Antibody Swaps Against a Vibrio HPt Domain-Containing Protein

The surface this antibody Fv covers is mostly helical, with hydrophobic side chains lying beside a run of acidic ones. It belongs to an HPt domain-containing protein from Vibrio. All structures and binding effects here are computed rather than measured, so they may be mistaken.

Target sequence: MLDFNTIKAMVDNDEDVIMVLLATYLEDYGDCVDKITTLVESHDWHELFLFSHSLKGTLKIIGENSVTQRLENIEHAARQNQAPLNEDLEHAKSELAAIQSQIQHYLANENAYE

Starting antibody: VH: EVQLVQSGAEVKKPGASVKVSCKASGYTKYDPRNYWVRQAPGQGLEWIGEINLVYGRLNFNEKFKSRATLTVDTSTSTAYLELSSLRSEDTAVYYCARGFGGAYWGQGTLVTVSS VL: DIQMTQSPSSLSASVGDRVTITCKASQNISKSLAWFQQKPGKAPKGLIRSADTLQSGVPSRFSGSGSGTDFTLTISSLQPEDFATYYCQQHSFLPRTFGQGTKVEIK

HC and LC mark the antibody's heavy- and light-chain residues, and residues without a prefix are the target's. Numbering runs sequentially along each chain. Each mutant is compared with the parent sequence, meaning the best design so far.

At the start, HC Y55 sits among L21, T24, T58, I61 and I62. HC R33 and LC R49 form salt bridges with D28 and E27 respectively, while LC S92 and LC F93 meet K35.

1. What does HC Y55E do to binding? It is predicted to impair binding severely. In CDR-H2, the tyrosine hydrogen-bonds to the L21 backbone and packs against L21, T24, T58, I61 and I62. Glutamate reaches only I61, and HC Y30 loses its contacts with A23 and T24. A smaller, charged side chain probably suits this largely nonpolar patch poorly.

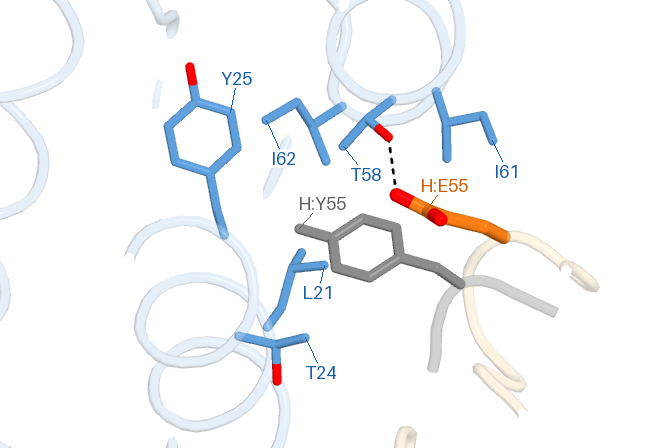
HC Y55E is shown near L21, T58 and I61, with the old side chain gray, the new one orange and target residues blue. Throughout, dashed lines are the polar contacts of just the one model drawn; only those that persist from model to model count as bonds in the text.

2. Should HC Y30F with LC S50Y/S92E go into affinity maturation? No; the modelling suggests it badly undermines binding. In the parent sequence, HC Y30 contacts M19, A23 and T24, LC S50 grazes E27, and LC S92 hydrogen-bonds to K35. The mutant cannot be placed reliably on the target, so its contacts are unknown, and no single swap can be blamed.

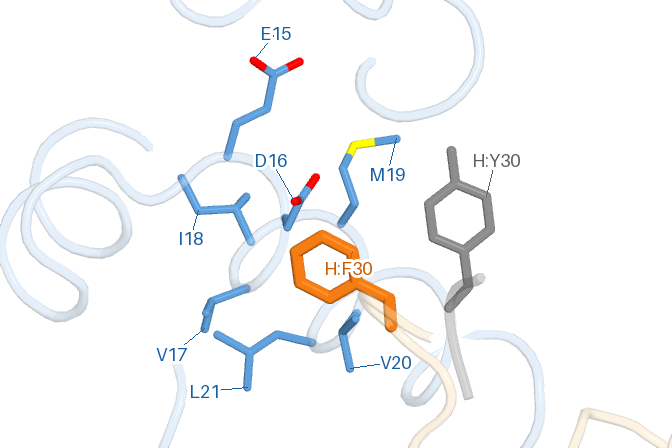
HC Y30F is shown near V17, M19 and V20, with the mutant laid onto the parent sequence's pose.

3. Does HC G101R leave the target bound more firmly than the parent sequence does? No, less firmly, by prediction. The CDR-H3 glycine hardly reaches E27, whereas arginine hydrogen-bonds to it and forms salt bridges with E27 and D28. HC Y30 meanwhile loses M19, A23 and T24. The contacts do not clearly explain why such attractive charge pairing fails to pay.

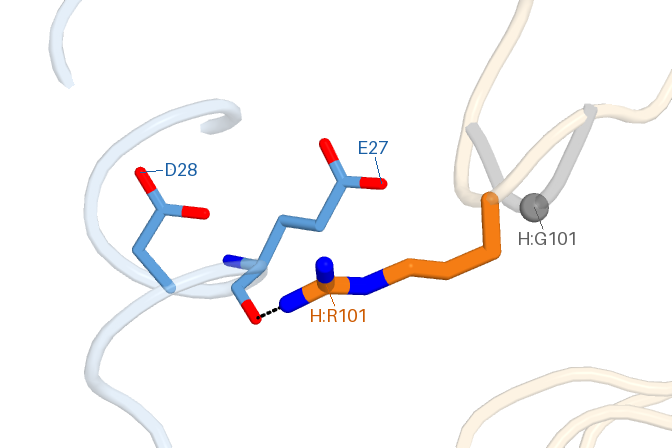
HC G101R is shown with E27 and D28.

4. Is binding impaired by HC R33Q/F100L with LC S92G? Yes, predicted binding is greatly impaired. Beforehand, HC R33 pairs with D28, HC F100 rests on A23, T24 and E27, and LC S92 hydrogen-bonds to K35. The swaps remove a charge, a ring and a hydroxyl together. No dependable bound structure emerges, and this mutant cannot separate their effects.

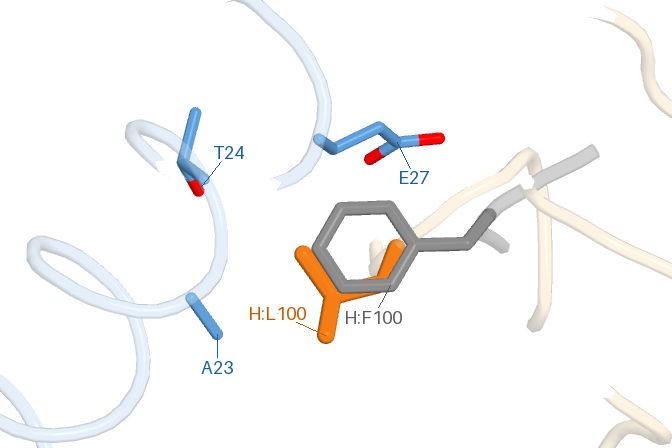
HC F100L is shown with A23, T24 and E27.

5. Does HC Y55M make the antibody bind better? No, it is expected to bind worse. Methionine keeps the packing against L21, T24 and T58 but gives up I61, I62 and the hydrogen bond to L21. HC R57 gains hydrogen bonds to Y29 and S54, while HC Y30 and LC S30 lose theirs. A flexible chain seems a poor substitute for a broad ring here.

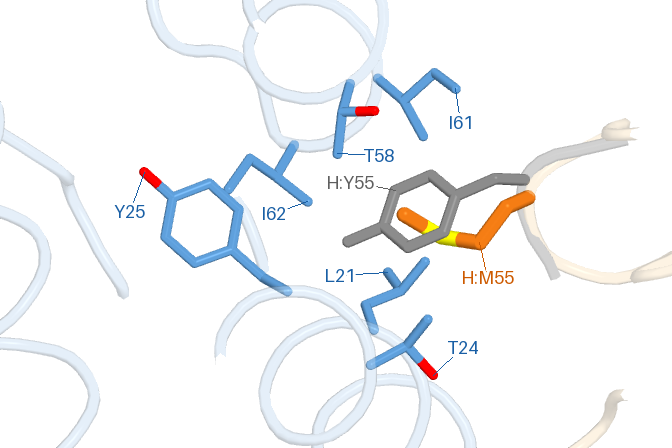
HC Y55M is shown among L21, T24, T58, I61 and I62.

6. Does HC V54L weaken or strengthen binding? Neither; computed binding is about steady, and the parent sequence stays. Leucine covers V20 and L21 as valine does, consistent with a mild hydrophobic exchange. HC R57 gains a hydrogen bond to S54. HC Y30 loses M19, A23 and T24 here too, so that loss alone probably does not explain the earlier setbacks.

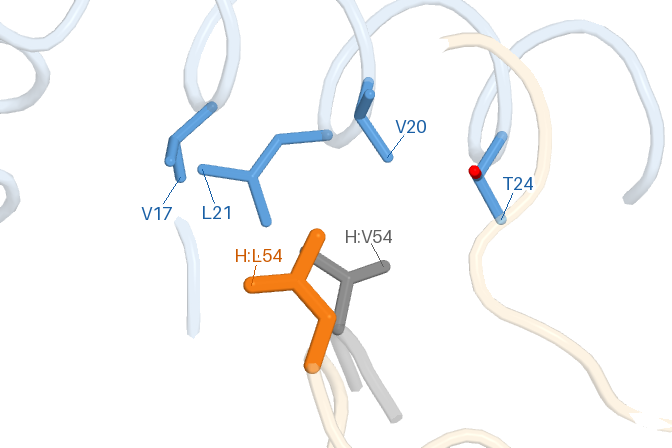
HC V54L is shown beside V17, V20, L21 and T24.

7. What effect does HC R33L have on binding? It impairs modelled binding. The CDR-H1 arginine forms a salt bridge with D28, whereas leucine finds no lasting contact. HC R57 takes up a salt bridge with D28, and HC Y30 trades its contacts for V20, but this apparently cannot make up for removing a positive charge facing the acidic stretch.

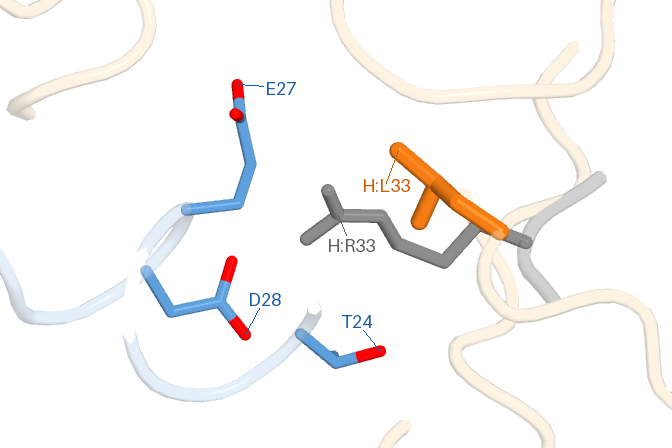
HC R33L is shown with T24, E27 and D28.

8. Should HC Y55W go into affinity maturation? Yes; it is predicted to boost binding, and it joins the parent sequence. Tryptophan retains T24, T58, I61 and I62, packs against Y25 in place of L21, and hydrogen-bonds to D28 instead of the L21 backbone. HC N52 also gains a hydrogen bond to D28, although HC Y30 and LC S30 lose theirs. The indole plausibly covers the nonpolar patch while offering its NH to the acidic edge.

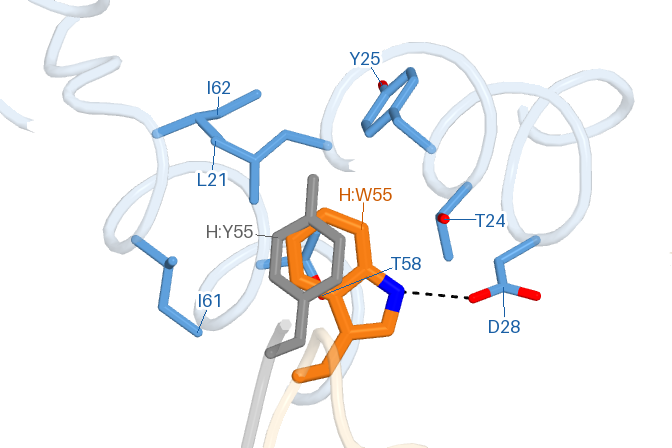
HC Y55W is shown among T24, Y25, D28, T58, I61 and I62.

9. Is the target held more firmly with HC W55L? No, far less firmly in the prediction. Leucine touches only T58 and I61, giving up T24, Y25, I62 and the hydrogen bond to D28. HC N52 also lets go of D28, and HC V54 of T24. Together with methionine, this suggests that hydrophobicity is insufficient without a large aromatic surface.

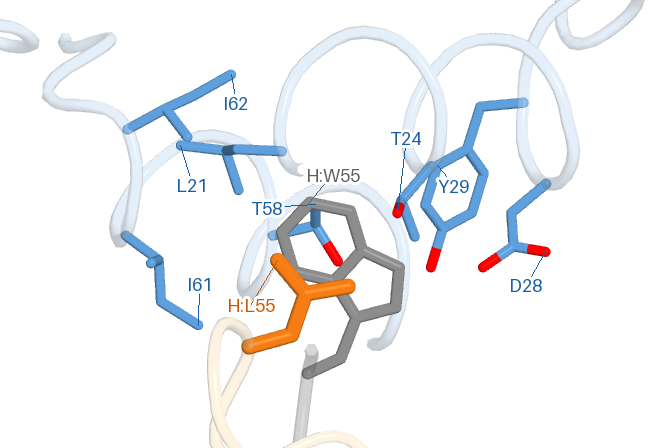
HC W55L is shown among T24, D28, T58, I61 and I62.

10. Is binding impaired by LC S30F? Not at all; predicted binding is enhanced, and the swap is carried forward. In the parent sequence, this CDR-L1 serine only rests against D31. Phenylalanine extends along D31, D34, K35 and T38, although LC N28 loses T38. The ring probably gains by covering the carbon portions of these polar side chains.

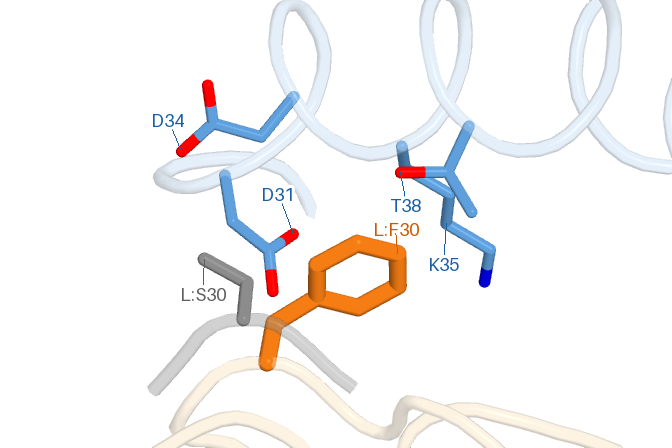
LC S30F is shown beside D31, D34, K35 and T38.

11. Does HC P32Y make the antibody bind better? No, modelled binding stays about the same, so the parent sequence is unchanged. The CDR-H1 proline lies against T24, while tyrosine lies against V20. One packing contact appears to replace another of similar worth.

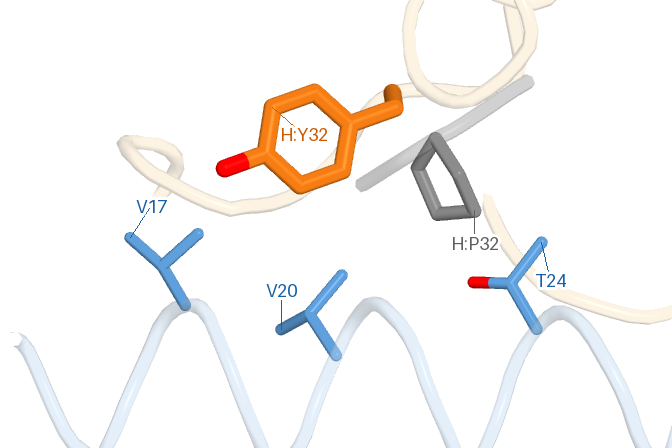
HC P32Y is shown with V17, V20 and T24.

12. Does HC F100L weaken or strengthen binding? Neither; it is predicted to hold roughly level, and the parent sequence stands. Leucine covers A23, T24 and E27 as phenylalanine does, suggesting that the ring is dispensable. E27 gains a salt bridge with HC R33 and a hydrogen bond from the HC G101 backbone, but loses LC R49. HC N52 releases D28 and HC Y30 leaves V20, so gains and losses may cancel.

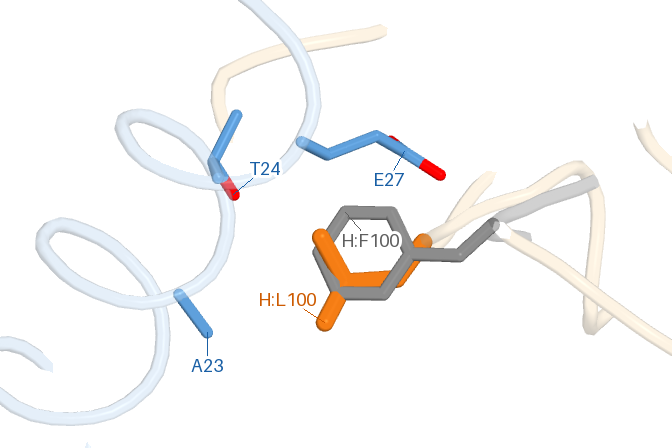
HC F100L is shown beside A23, T24 and E27.

13. What does HC V54L do to binding now that its neighbour is HC W55? It leaves computed binding essentially unchanged, and the parent sequence keeps valine. Valine here touches T24 alone, while leucine reaches L21 as well. The added nonpolar contact may be offset by the lost hydrogen bond between HC N52 and D28.

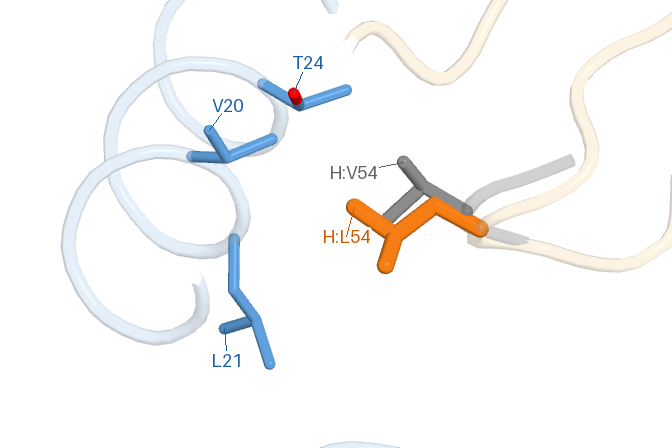
HC V54L is shown with V20, L21 and T24.

14. Should LC H91R go into affinity maturation? It is optional; predicted binding seems unaffected, and histidine stays. Both side chains merely brush E27 from CDR-L3, and no other contacts change. A positive charge near an acidic residue apparently adds little when the two hardly meet.

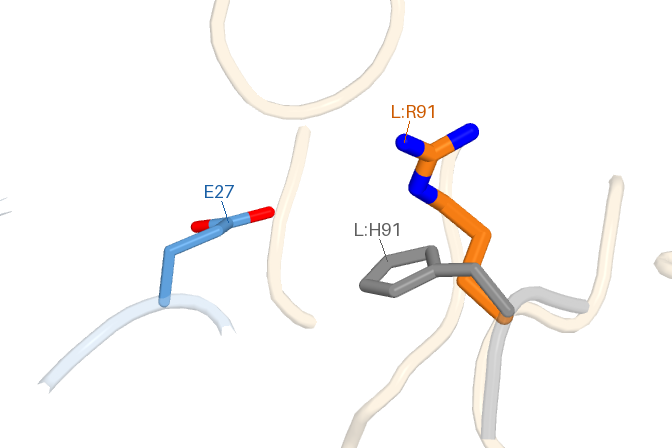
LC H91R is shown with E27.

15. Does HC P32Y/V54L/F100L leave the target bound more firmly? Yes, more firmly by prediction, and this mutant becomes the parent sequence. HC Y32 meets V17 where proline met T24, HC L54 adds L21 to its T24 contact, and HC L100 keeps A23, T24 and E27. HC R33 and the HC G101 backbone engage E27, while HC W55 loses I61 and I62 and HC N52 loses D28. Each swap is about neutral alone, so the gain seems to depend on combining them, though the contacts do not show why.

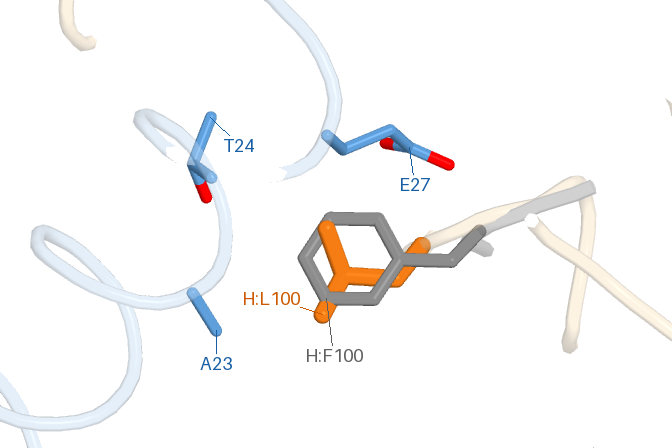
HC F100L, one of the combined swaps, is shown with A23, T24 and E27.

16. Is binding impaired by HC Y30I/G101K with LC K31W? Yes, modelled binding is sharply impaired. HC Y30 by now lies across D14, D16, V17 and V20, whereas isoleucine makes no stable contact. HC K101 packs against E27 without glycine's backbone hydrogen bond. Likewise, LC W31 touches the target's G30 and D31 but lacks the earlier backbone hydrogen bond to D31. Any of these losses could contribute.

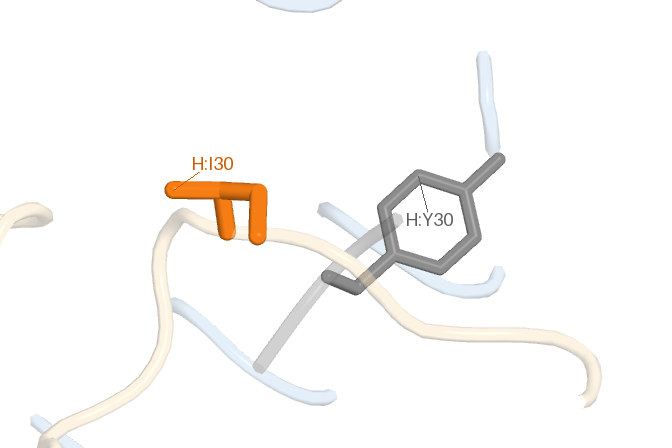
HC Y30I is shown with the old antibody laid onto the new pose and no target residue close enough to draw.

17. Does HC L54F make the antibody bind better? No, expected binding stays about the same, and leucine is retained. Phenylalanine keeps L21 and T24 and adds V17 and V20, but HC Y30 loses those same valines. The larger ring seems to take over surface that the antibody already covers.

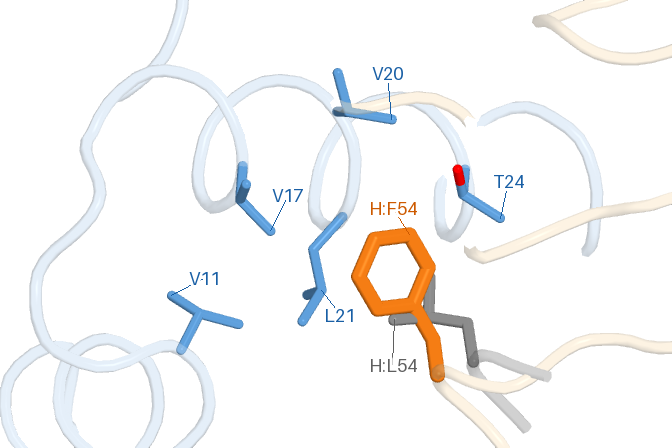
HC L54F is shown among V17, V20, L21 and T24.

The best design overall is mutant 15, which carries HC P32Y/V54L/Y55W/F100L and LC S30F. It is predicted to bind far better than the starting antibody, and its interface is modelled with confidence.

Final antibody: VH: EVQLVQSGAEVKKPGASVKVSCKASGYTKYDYRNYWVRQAPGQGLEWIGEINLLWGRLNFNEKFKSRATLTVDTSTSTAYLELSSLRSEDTAVYYCARGLGGAYWGQGTLVTVSS VL: DIQMTQSPSSLSASVGDRVTITCKASQNIFKSLAWFQQKPGKAPKGLIRSADTLQSGVPSRFSGSGSGTDFTLTISSLQPEDFATYYCQQHSFLPRTFGQGTKVEIK

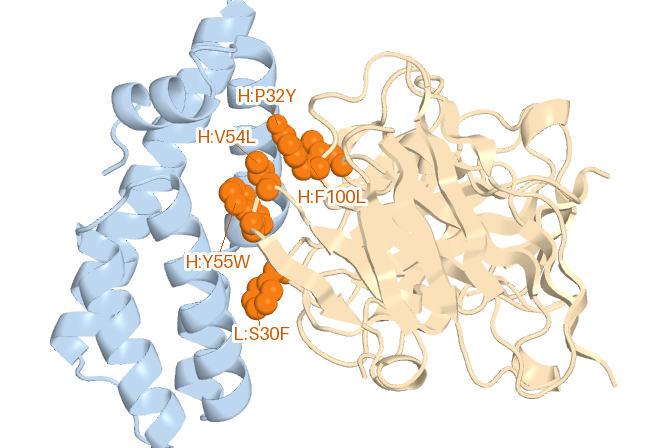
The whole final complex is shown with the target pale blue, the antibody pale orange and the side chains that differ from the start as orange spheres.

For this target, the predictions favor a large aromatic side chain at HC position 55. Tryptophan does best of those tried, finally packing against L21, T24, Y25 and T58 and hydrogen-bonding to D28. They also favor phenylalanine at LC position 30, along the helix from D31 to T38, and arginine at HC position 33, paired with E27 and D28.

Around these, HC Y32, HC L54 and HC L100 are favored as a set, supplying ring and aliphatic packing from V17 to E27. The modelled interface also draws on HC Y30 near V17 and V20, HC K29 pairing with D14, HC R57 hydrogen-bonding to Y29, S54 and T58, and LC S92 and LC F93 at K35, though no mutant tests these individually.

The predictions argue against glutamate, methionine or leucine at HC position 55 and leucine at HC position 33. Glycine is the safer choice at HC position 101, where arginine fares worse despite its salt bridges. Adding positive charge simply because the target is acidic, or adding bulk over surface a neighbour already covers, brings no predicted gain here.